# Reshaping a minibinder against a Georgenia anti-anti-sigma factor

The target is an anti-anti-sigma factor from Georgenia, or possibly one domain of it: MPPGSGSADNAAPWSGSTAVLTAGDRTRLVLAGEVDASMNEELATCTTEITRLGQPLDVDVRNVTFMDSSVLAVIARLTQRLSGPVRVIGPSESVRFLLELTHLVDVIEILDEDPDA

The starting design is a 93-residue minibinder: MRIRLDFLGREARERFARVERQVEEVMEEREDEREELIRLFERVTGRKLSDEEIFILFLLYIPAAFKRFGISSREAKRLAMELLEELRRRRAA

A model of the two together, with the target as the first chain:
């Protein structure tokens, strides 16, 4: 019930956002909003950095309202390049179905909650 | 490549019939991108993608390519999500 951190973002109403974070021995790719092909350059940059770091990856999609094949392709590429299964955190029903559609559910781990909370 | 949407109900099939030829045209124009996307998912998962899966993946991959047919990126996304929901419903039944 406590309000989360009050980092109230005054960010412009972007269609989507990406961020790469490190936490201990894992990398976290945080996605929010509508993430699609308009962000291909950002996604490619994220993919390069995550690959360089080489750590096991969590993809946090708790705040994603739309995801297209560009994002699914990123997850697939990272699954191929990293050791250990990629974990996908908090997918909505539609995001879960996209993971099922591509059969990525067979090679990733889906978590309903942040495992580090 | 010819994609069949036989899994759709009648009203959805009629709706998508109007765009199906346009999607096929884009898929032919961007055959290398389509094949790269297919190979990626098949390599990573070890599973062959069905024609309907390929159609939805490609429609979701380059929605801006449909603008010349009067289909905005928002419309392409909405159509793709409608297809996804229908496919999910049929696979769960």
């Amino acid at each position: 019930m406590p309000p989360g951190s009050g980092s109230a973002d005054n960010a412009a109403p972007w269609s989507g956002s990406t961020a790469v974070l490190t936490a201990g021995d894992r990398t976290r790719l945080v996605l929010a909003g509508e993430v699609d092909a308009s962000m291909n350059e950002e996604l490619a940059t994220c993919t390069t950095e995550i690959t360089r770091l080489g750590q096991p990856l969590d993809v946090d999609v708790r705040n994603v309202t739309f995801m297209d094949s560009s994002v699914l392709a990123v997850i697939a590429r990272l699954t191929q390049r990293l050791s250990g299964p990629v974990r996908v955190i908090g997918p909505s029903e539609s995001v879960r179905f996209l993971l099922e559609l591509t059969h990525l559910v067979d090679v990733i781990e889906i978590l309903d909650e942040d495992p580090d909370a | 490549m010819r994609i069949r949407l036989d899994f759709l109900g009648r009203e959805a099939r009629e709706r998508f019939a109007r765009v199906e030829r346009q999607v096929e045209e884009v898929m032919e124009e961007r055959e290398d991108e389509r094949e790269e996307l297919i190979r990626l998912f098949e390599r990573v998962t070890g599973r062959k993608l069905s024609d309907e899966e390929i159609f939805i993946l490609f429609l979701l991959y380059i929605p801006a390519a449909f603008k010349r047919f009067g289909i905005s990126s928002r419309e392409a996304k909405r159509l793709a999500m409608e297809l996804l929901e229908e496919l999910r419903r049929r696979r769960a039944a």

All structures and binding outcomes described here are computed, not measured.

The site combines helical surfaces with loops. The binder's first helix lies against target Leu72, Ala73, Ala76 and Leu104. Its second runs past target Ser69 and Leu101, and its third meets target Phe66, Phe97 and Leu98. Target Glu34, Asp36, Glu93 and Asp106 offer negative charges.

Each mutant carries substitutions in the binder and is compared with the parent sequence, the best design so far. Its substitutions are kept only if it replaces that parent.

## 1. F41W + R43Q + V44L + K77L

In the binder's first helix, Phe41 sits among target Leu72, Ala73, Ala76, Thr102 and Leu104, Arg43 touches target Gln80, and Val44 meets target Ala76, Thr79 and Gln80. Binder Lys77, in the third helix, forms salt bridges with target Glu34 and Asp36 and rests on target Phe66.

Computationally, this mutant compares very unfavorably with the parent sequence. No reliable complex emerges. Larger side chains may crowd the helical surface, and leucine cannot form salt bridges, but these effects cannot be separated.

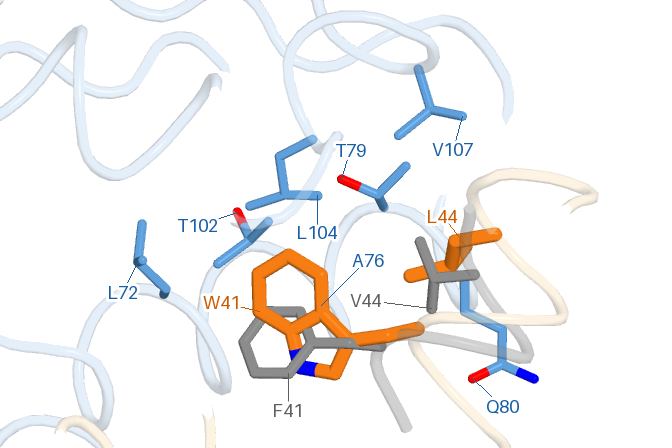
F41W and V44L near target Leu72, Ala76, Gln80 and Leu104, with old side chains gray, new ones orange and target residues blue. The close-ups each come from a single predicted structure, whose polar contacts are dashed; only those that persist from model to model count as bonds in the text.

## 2. L5Y + D32E

Neither binder Leu5, in a loop, nor binder Asp32, in the first helix, holds a lasting contact with the target.

Adding L5Y + D32E should make binding tighter, and this mutant becomes the parent sequence. The new residues also stay off the interface, while binder Ile56 loses target Leu101, binder Lys77 loses target Glu34, and binder Leu87 loses target Phe97. The contacts do not explain the gain. Glutamate favors helices more than aspartate does, so an effect on the fold is possible.

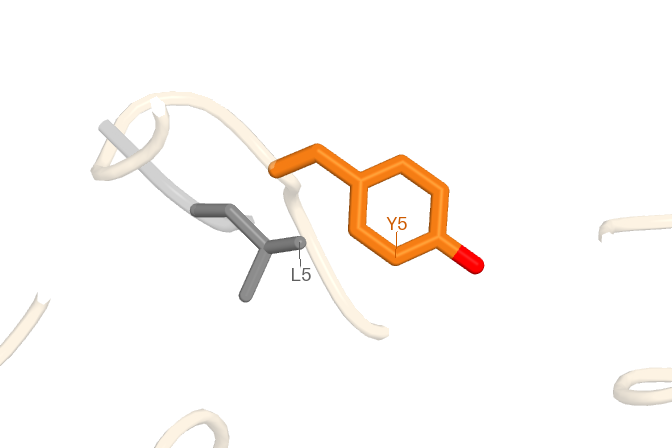
L5Y, with no target residue near enough to draw.

## 3. L40Q + F41S + T45S + R88V

Binder Leu40 lies against target Ala73, Ala76 and Arg77, beside the anchored binder Phe41. Binder Thr45 touches target His103 and Leu104, and binder Arg88 leans on target Phe97.

Next to the parent sequence, this variant is predicted to bind far worse. Its placement on the target is uncertain. Glutamine and serine probably strip too much hydrophobic surface from the first helix.

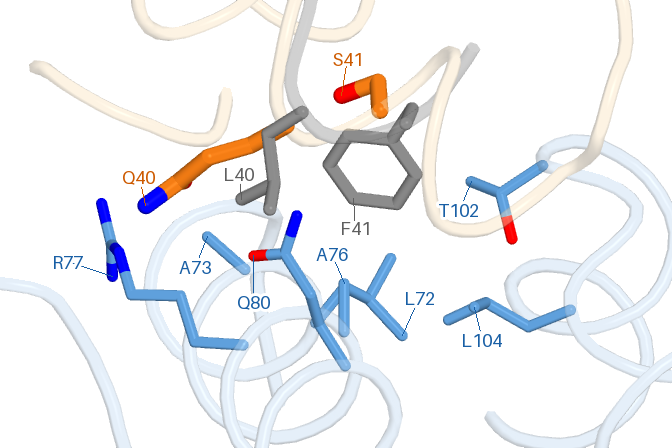
F41S and L40Q overlaid on the parent's pose, near target Leu72, Ala73, Ala76 and Leu104.

## 4. G9S + L40F + F69K + L83I

Of these binder residues, only Leu40 steadily touches the target, at Ala73, Ala76 and Arg77. Gly9 is in a loop, Phe69 in the second helix and Leu83 in the third.

In the calculation, this mutant binds much less favorably than the parent sequence. Binder Phe40 keeps leucine's partners, though binder Val44 loses target Thr79, and the other new residues stay clear. Exchanging a hydrophobic ring for a charge in F69K might disturb the binder's own packing.

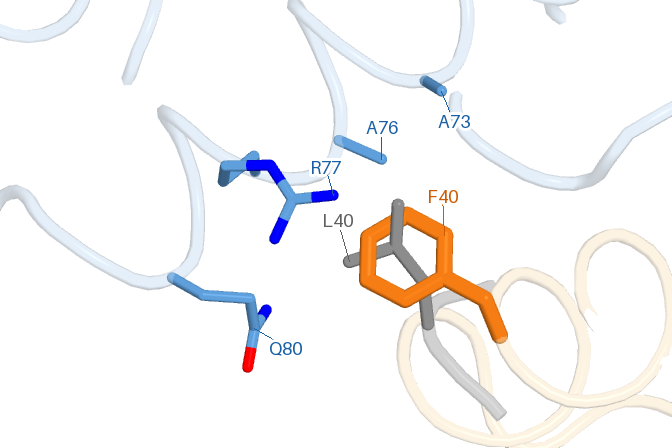
L40F beside target Ala73, Ala76, Arg77 and Gln80.

## 5. L40F + K67S

Binder Leu40, facing target Ala73, Ala76 and Arg77, now changes together with binder Lys67, a second-helix residue without a stable target partner.

This pair is expected to make binding much weaker. Binder Phe40 again covers the same patch, and binder Val44 again leaves target Thr79. Binder Ser67 stays off the target, while binder Ile56 regains target Leu101. Such small shifts do not account for so large a loss.

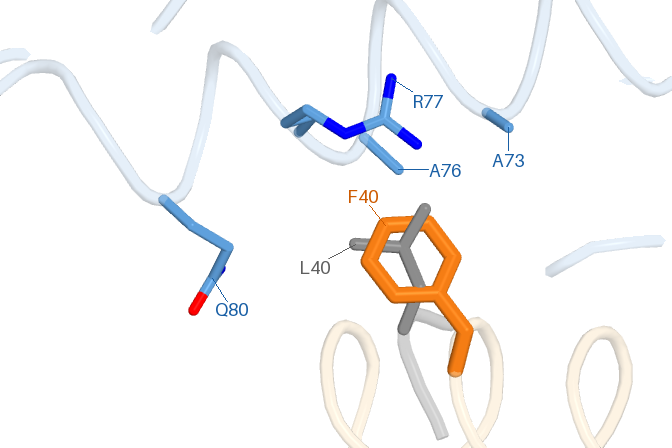
L40F against target Ala73, Ala76 and Arg77.

## 6. E53Q + L87I

Binder Glu53, in the second helix, rests on target Leu101, which binder Leu87 only grazes from the third.

Against the parent sequence, the E53Q + L87I variant binds worse in the model. Yet binder Gln53 donates a hydrogen bond to the backbone of target Leu101 and also bonds with target His103. Binder Ile87 brushes target Phe97, and binder Leu84 loses target Leu101. The new hydrogen bonds may not make up for the lost charge or altered packing.

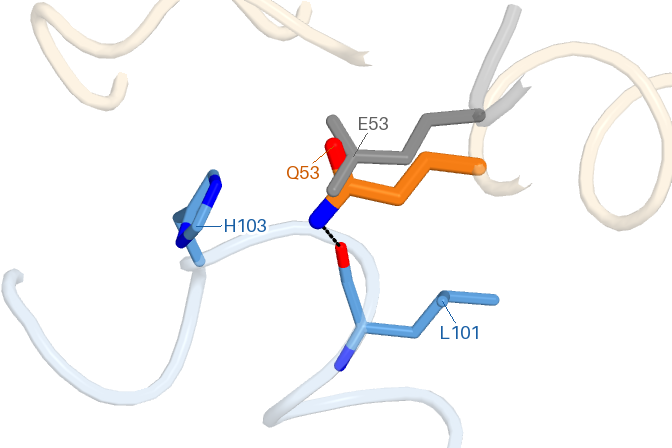
E53Q beside target Leu101 and His103.

## 7. E53V + L57S + Y61T + K77H

Along the binder's second helix, Glu53 touches target Leu101, Leu57 touches target Thr102 and makes a backbone hydrogen bond with target Ser69, and Tyr61 covers target Ser69 and Ser70. Binder Lys77 pairs with target Asp36 and lies on target Phe66.

Computationally, this mutant falls far behind the parent sequence. Binder Val53 keeps its partner, but binder Ser57 retains only the backbone bond and binder Thr61 shifts to target Asp68. Binder His77, shorter and mostly uncharged, loses the salt bridge. Thinner packing and lost charge pairing probably both contribute.

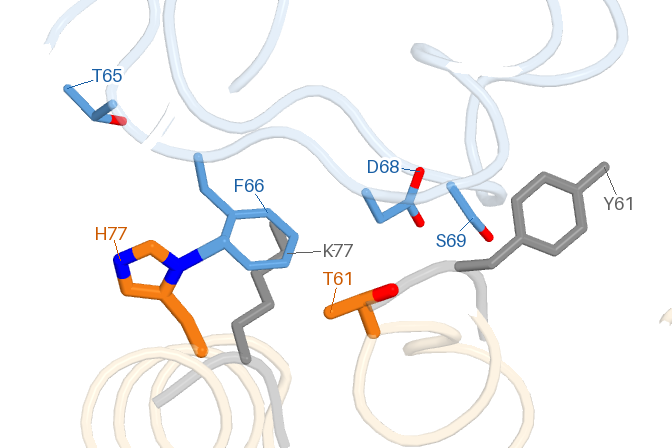
K77H and Y61T near target Phe66, Asp68 and Ser69, with the old binder overlaid on the new pose.

## 8. E20F + K77R

Binder Glu20, in the first helix, has no regular target partner. Binder Lys77 contacts target Phe66 and bridges to target Asp36.

Adding E20F + K77R should weaken binding greatly. Binder Arg77 keeps target Phe66 but trades target Asp36 for Glu34, and binder Phe20 stays off the interface. Positive charge alone may not suffice if lysine's geometry matters, although the new phenylalanine could also be responsible.

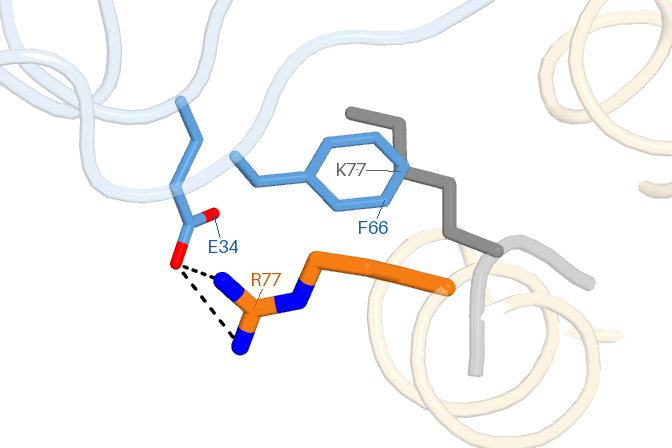
K77R near target Glu34 and Phe66, with the old binder overlaid on the new pose.

## 9. L40F + L57K + Y61R + L84V

Binder Leu40 faces target Ala73, Ala76 and Arg77, binder Leu57 meets target Ser69 and Thr102, and binder Tyr61 covers target Ser69 and Ser70. Binder Leu84 sits among target Phe97, Leu98 and Leu101.

Beside the parent sequence, this variant is predicted to bind much worse. Binder Phe40 and Lys57 keep their partners, but binder Arg61 loses target Ser70 and the shorter binder Val84 no longer reaches target Leu101. Placing positive charges against uncharged surface may add to the cost.

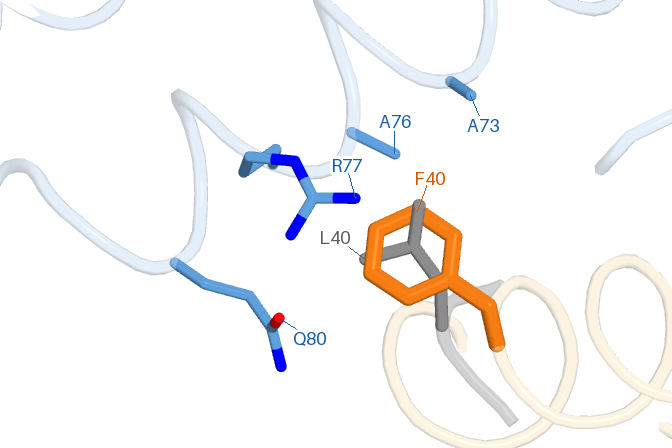
L40F near target Ala73, Ala76, Arg77 and Gln80.

## 10. L57F + R74Y + R88N + R91Q

Binder Leu57 meets target Ser69 and Thr102. In the binder's third helix, Arg74 pairs with target Glu34, Arg88 lies on target Phe97, and Arg91 skims target Leu101.

The modelled binding of this mutant compares unfavorably with that of the parent sequence. Binder Phe57 keeps the backbone bond, binder Tyr74 exchanges a salt bridge for contact with target Trp14, and binder Asn88 and Gln91 make only glancing contacts. Binder Leu84 also loses target Leu98 and Leu101, suggesting that the third helix sits less snugly.

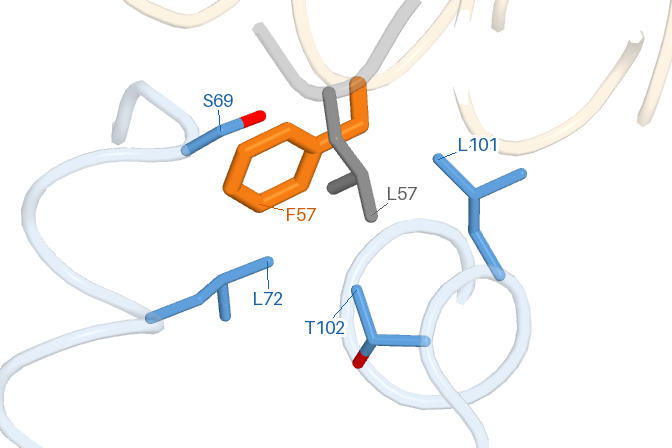
L57F among target Ser69, Leu72, Leu101 and Thr102.

## 11. P63I + L87I

Binder Pro63 lies in the second helix without a firm target contact, and binder Leu87 just reaches target Leu101.

These substitutions should make binding weaker. Binder Ile63 gains target Phe66 and binder Ile87 brushes target Phe97, but binder Leu84 loses target Leu101, as in mutant 6. Both mutants contain L87I, so isoleucine's branching near the backbone may unsettle that packing.

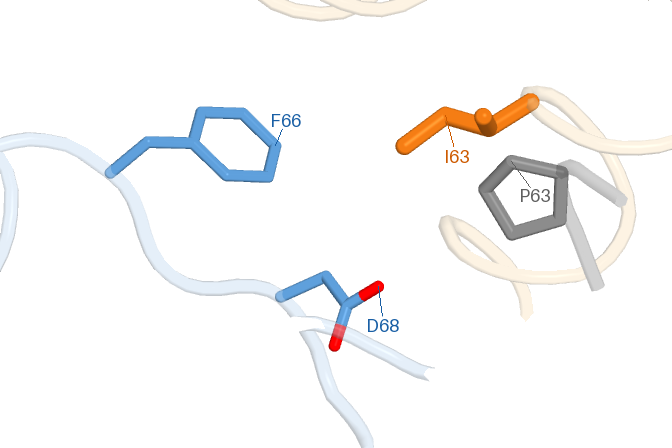
P63I near target Phe66 and Asp68.

## 12. Q22A + I56V

Binder Gln22, in the first helix, and binder Ile56, in the second, lack persistent target contacts in this parent.

Next to the parent sequence, the Q22A + I56V variant has poorer predicted binding. Binder Ala22 stays away from the target, while binder Val56 does touch target Leu101. The contacts give no clear reason for the decline.

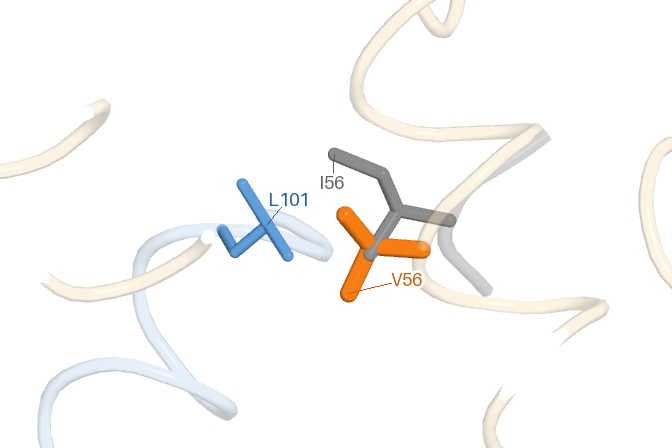
I56V beside target Leu101.

## 13. L40F + P63I + F66L + K67S

Binder Leu40 rests on target Ala73, Ala76 and Arg77. Binder Pro63, Phe66 and Lys67 cluster in the second helix, none with a lasting target contact.

Computationally, this mutant binds more favorably than the parent sequence and takes its place. Binder Phe40 covers the usual patch and binder Ile63 grazes target Phe66, while binder Leu66 and Ser67 stay clear. Binder Glu53 gains a hydrogen bond to target His103, binder Ile56 regains target Leu101, and binder Leu57 packs against target Ser69 instead of Thr102. Contacts with target Thr79 and Ser70 disappear.

This is mutant 5 plus P63I + F66L, so that pair reverses the predicted loss in this background. Removing a proline and a bulky ring may let the second helix settle differently, but neither substitution can be credited alone.

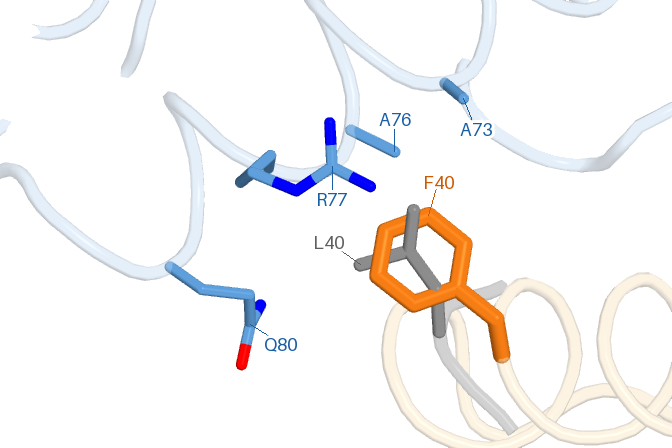
L40F alongside target Ala73, Ala76, Arg77 and Gln80.

## 14. R34V + E53Q

Binder Arg34, in the first helix, has no steady target partner. Binder Glu53 now touches target Leu101 and hydrogen-bonds with target His103.

Adding R34V + E53Q should loosen binding. Binder Val34 stays off the target, and binder Gln53 bonds to the backbone of target Leu101 instead of to His103. Both mutants carrying E53Q fall behind, hinting that the carboxylate suits this spot, though neither isolates the change.

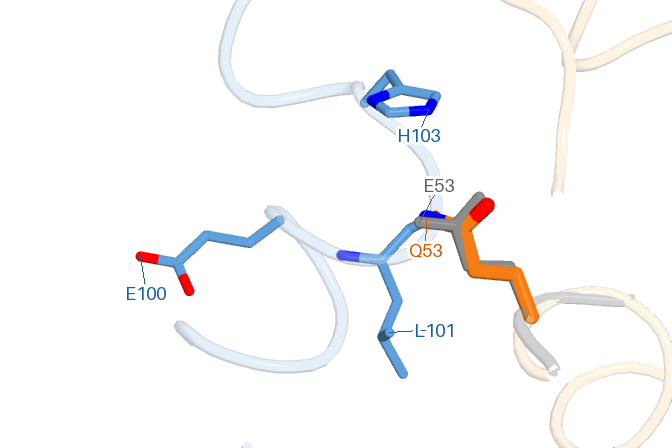
E53Q near target Glu100, Leu101 and His103.

## 15. V44S + R47L

Binder Val44 contacts target Ala76 and Gln80. Binder Arg47, in the following loop, lies along target His103 and forms a salt bridge with target Asp106.

Relative to the parent sequence, this variant is predicted to bind far worse. No dependable binding arrangement is found. Losing a hydrophobic contact and a nearby charge pair together plausibly releases this end of the first helix.

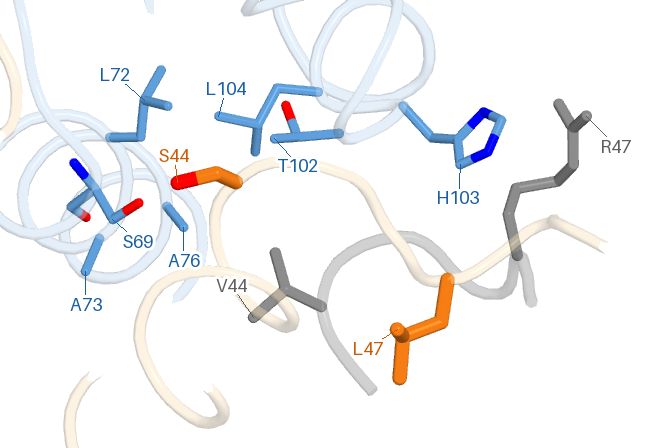
V44S and R47L overlaid on the parent's pose, near target Ala76, His103 and Leu104.

## 16. R4D + I56V

Binder Arg4 is a loop residue off the interface, while binder Ile56 rests against target Leu101 in this parent.

By computation, this mutant binds less favorably than the parent sequence. Binder Asp4 makes no lasting contact, binder Val56 retains target Leu101, and binder Leu60 gains target Leu98. Taken with mutant 12, this suggests that isoleucine's extra carbon is useful, although the charge reversal may also matter.

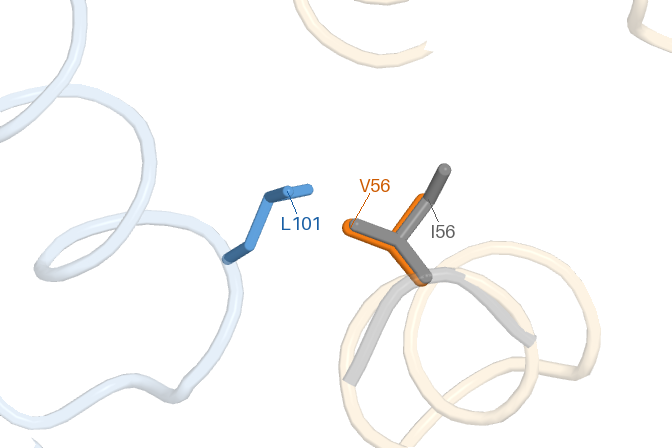
I56V next to target Leu101.

## 17. F41T + L60V

Binder Phe41 nestles among target Leu72, Ala73, Thr102 and Leu104. Binder Leu60, in the second helix, meets target Phe66 and Asp68.

Adding F41T + L60V should make binding far weaker. The model cannot place this mutant with confidence. Both side chains shrink, probably leaving gaps under two helices at once.

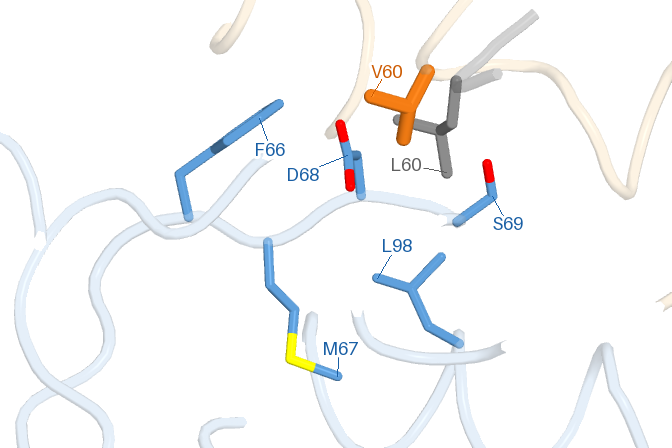
L60V near target Phe66, Asp68, Ser69 and Leu98.

## The resulting design

Mutant 13 is the best overall, carrying L5Y + D32E + L40F + P63I + F66L + K67S: MRIRYDFLGREARERFARVERQVEEVMEEREEEREELIRFFERVTGRKLSDEEIFILFLLYIIAALSRFGISSREAKRLAMELLEELRRRRAA

Its predicted binding is far better than that of the starting design, and its interface is modelled with confidence.

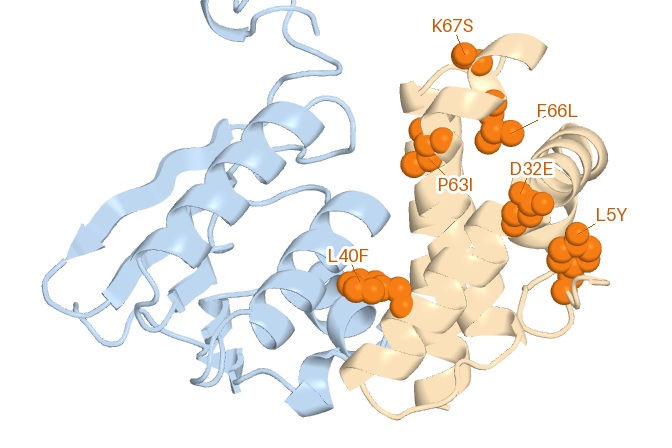
The final complex, with the target pale blue, the binder pale orange and side chains that differ from the start as orange spheres.

## What this target wants from a binder

The predictions favor a hydrophobic first helix, with binder Phe41 against target Leu72 and Leu104 and binder Val44 against target Ala76. Every mutant altering either position lacks a reliable pose, though always with other substitutions present. Phenylalanine at binder position 40 is favored only in the combination that includes P63I + F66L.

In the second helix, they favor binder Glu53 beside target His103, binder Ile56 on target Leu101, and binder Leu57, Leu60 and Tyr61 along the target stretch from Phe66 to Ser69. In the third, they favor binder Leu84, Leu87 and Arg88 around target Phe97. Positive side chains meet the acidic edges: binder Arg47 pairs with target Asp106, and binder Lys77 with target Glu34 and Asp36.

The predictions argue against shrinking the hydrophobic anchors, making them polar or removing those salt bridges, and even conservative substitutions warrant care. Positions off the interface deserve attention too, since both predicted gains involve them and extra contacts often come without better predicted binding.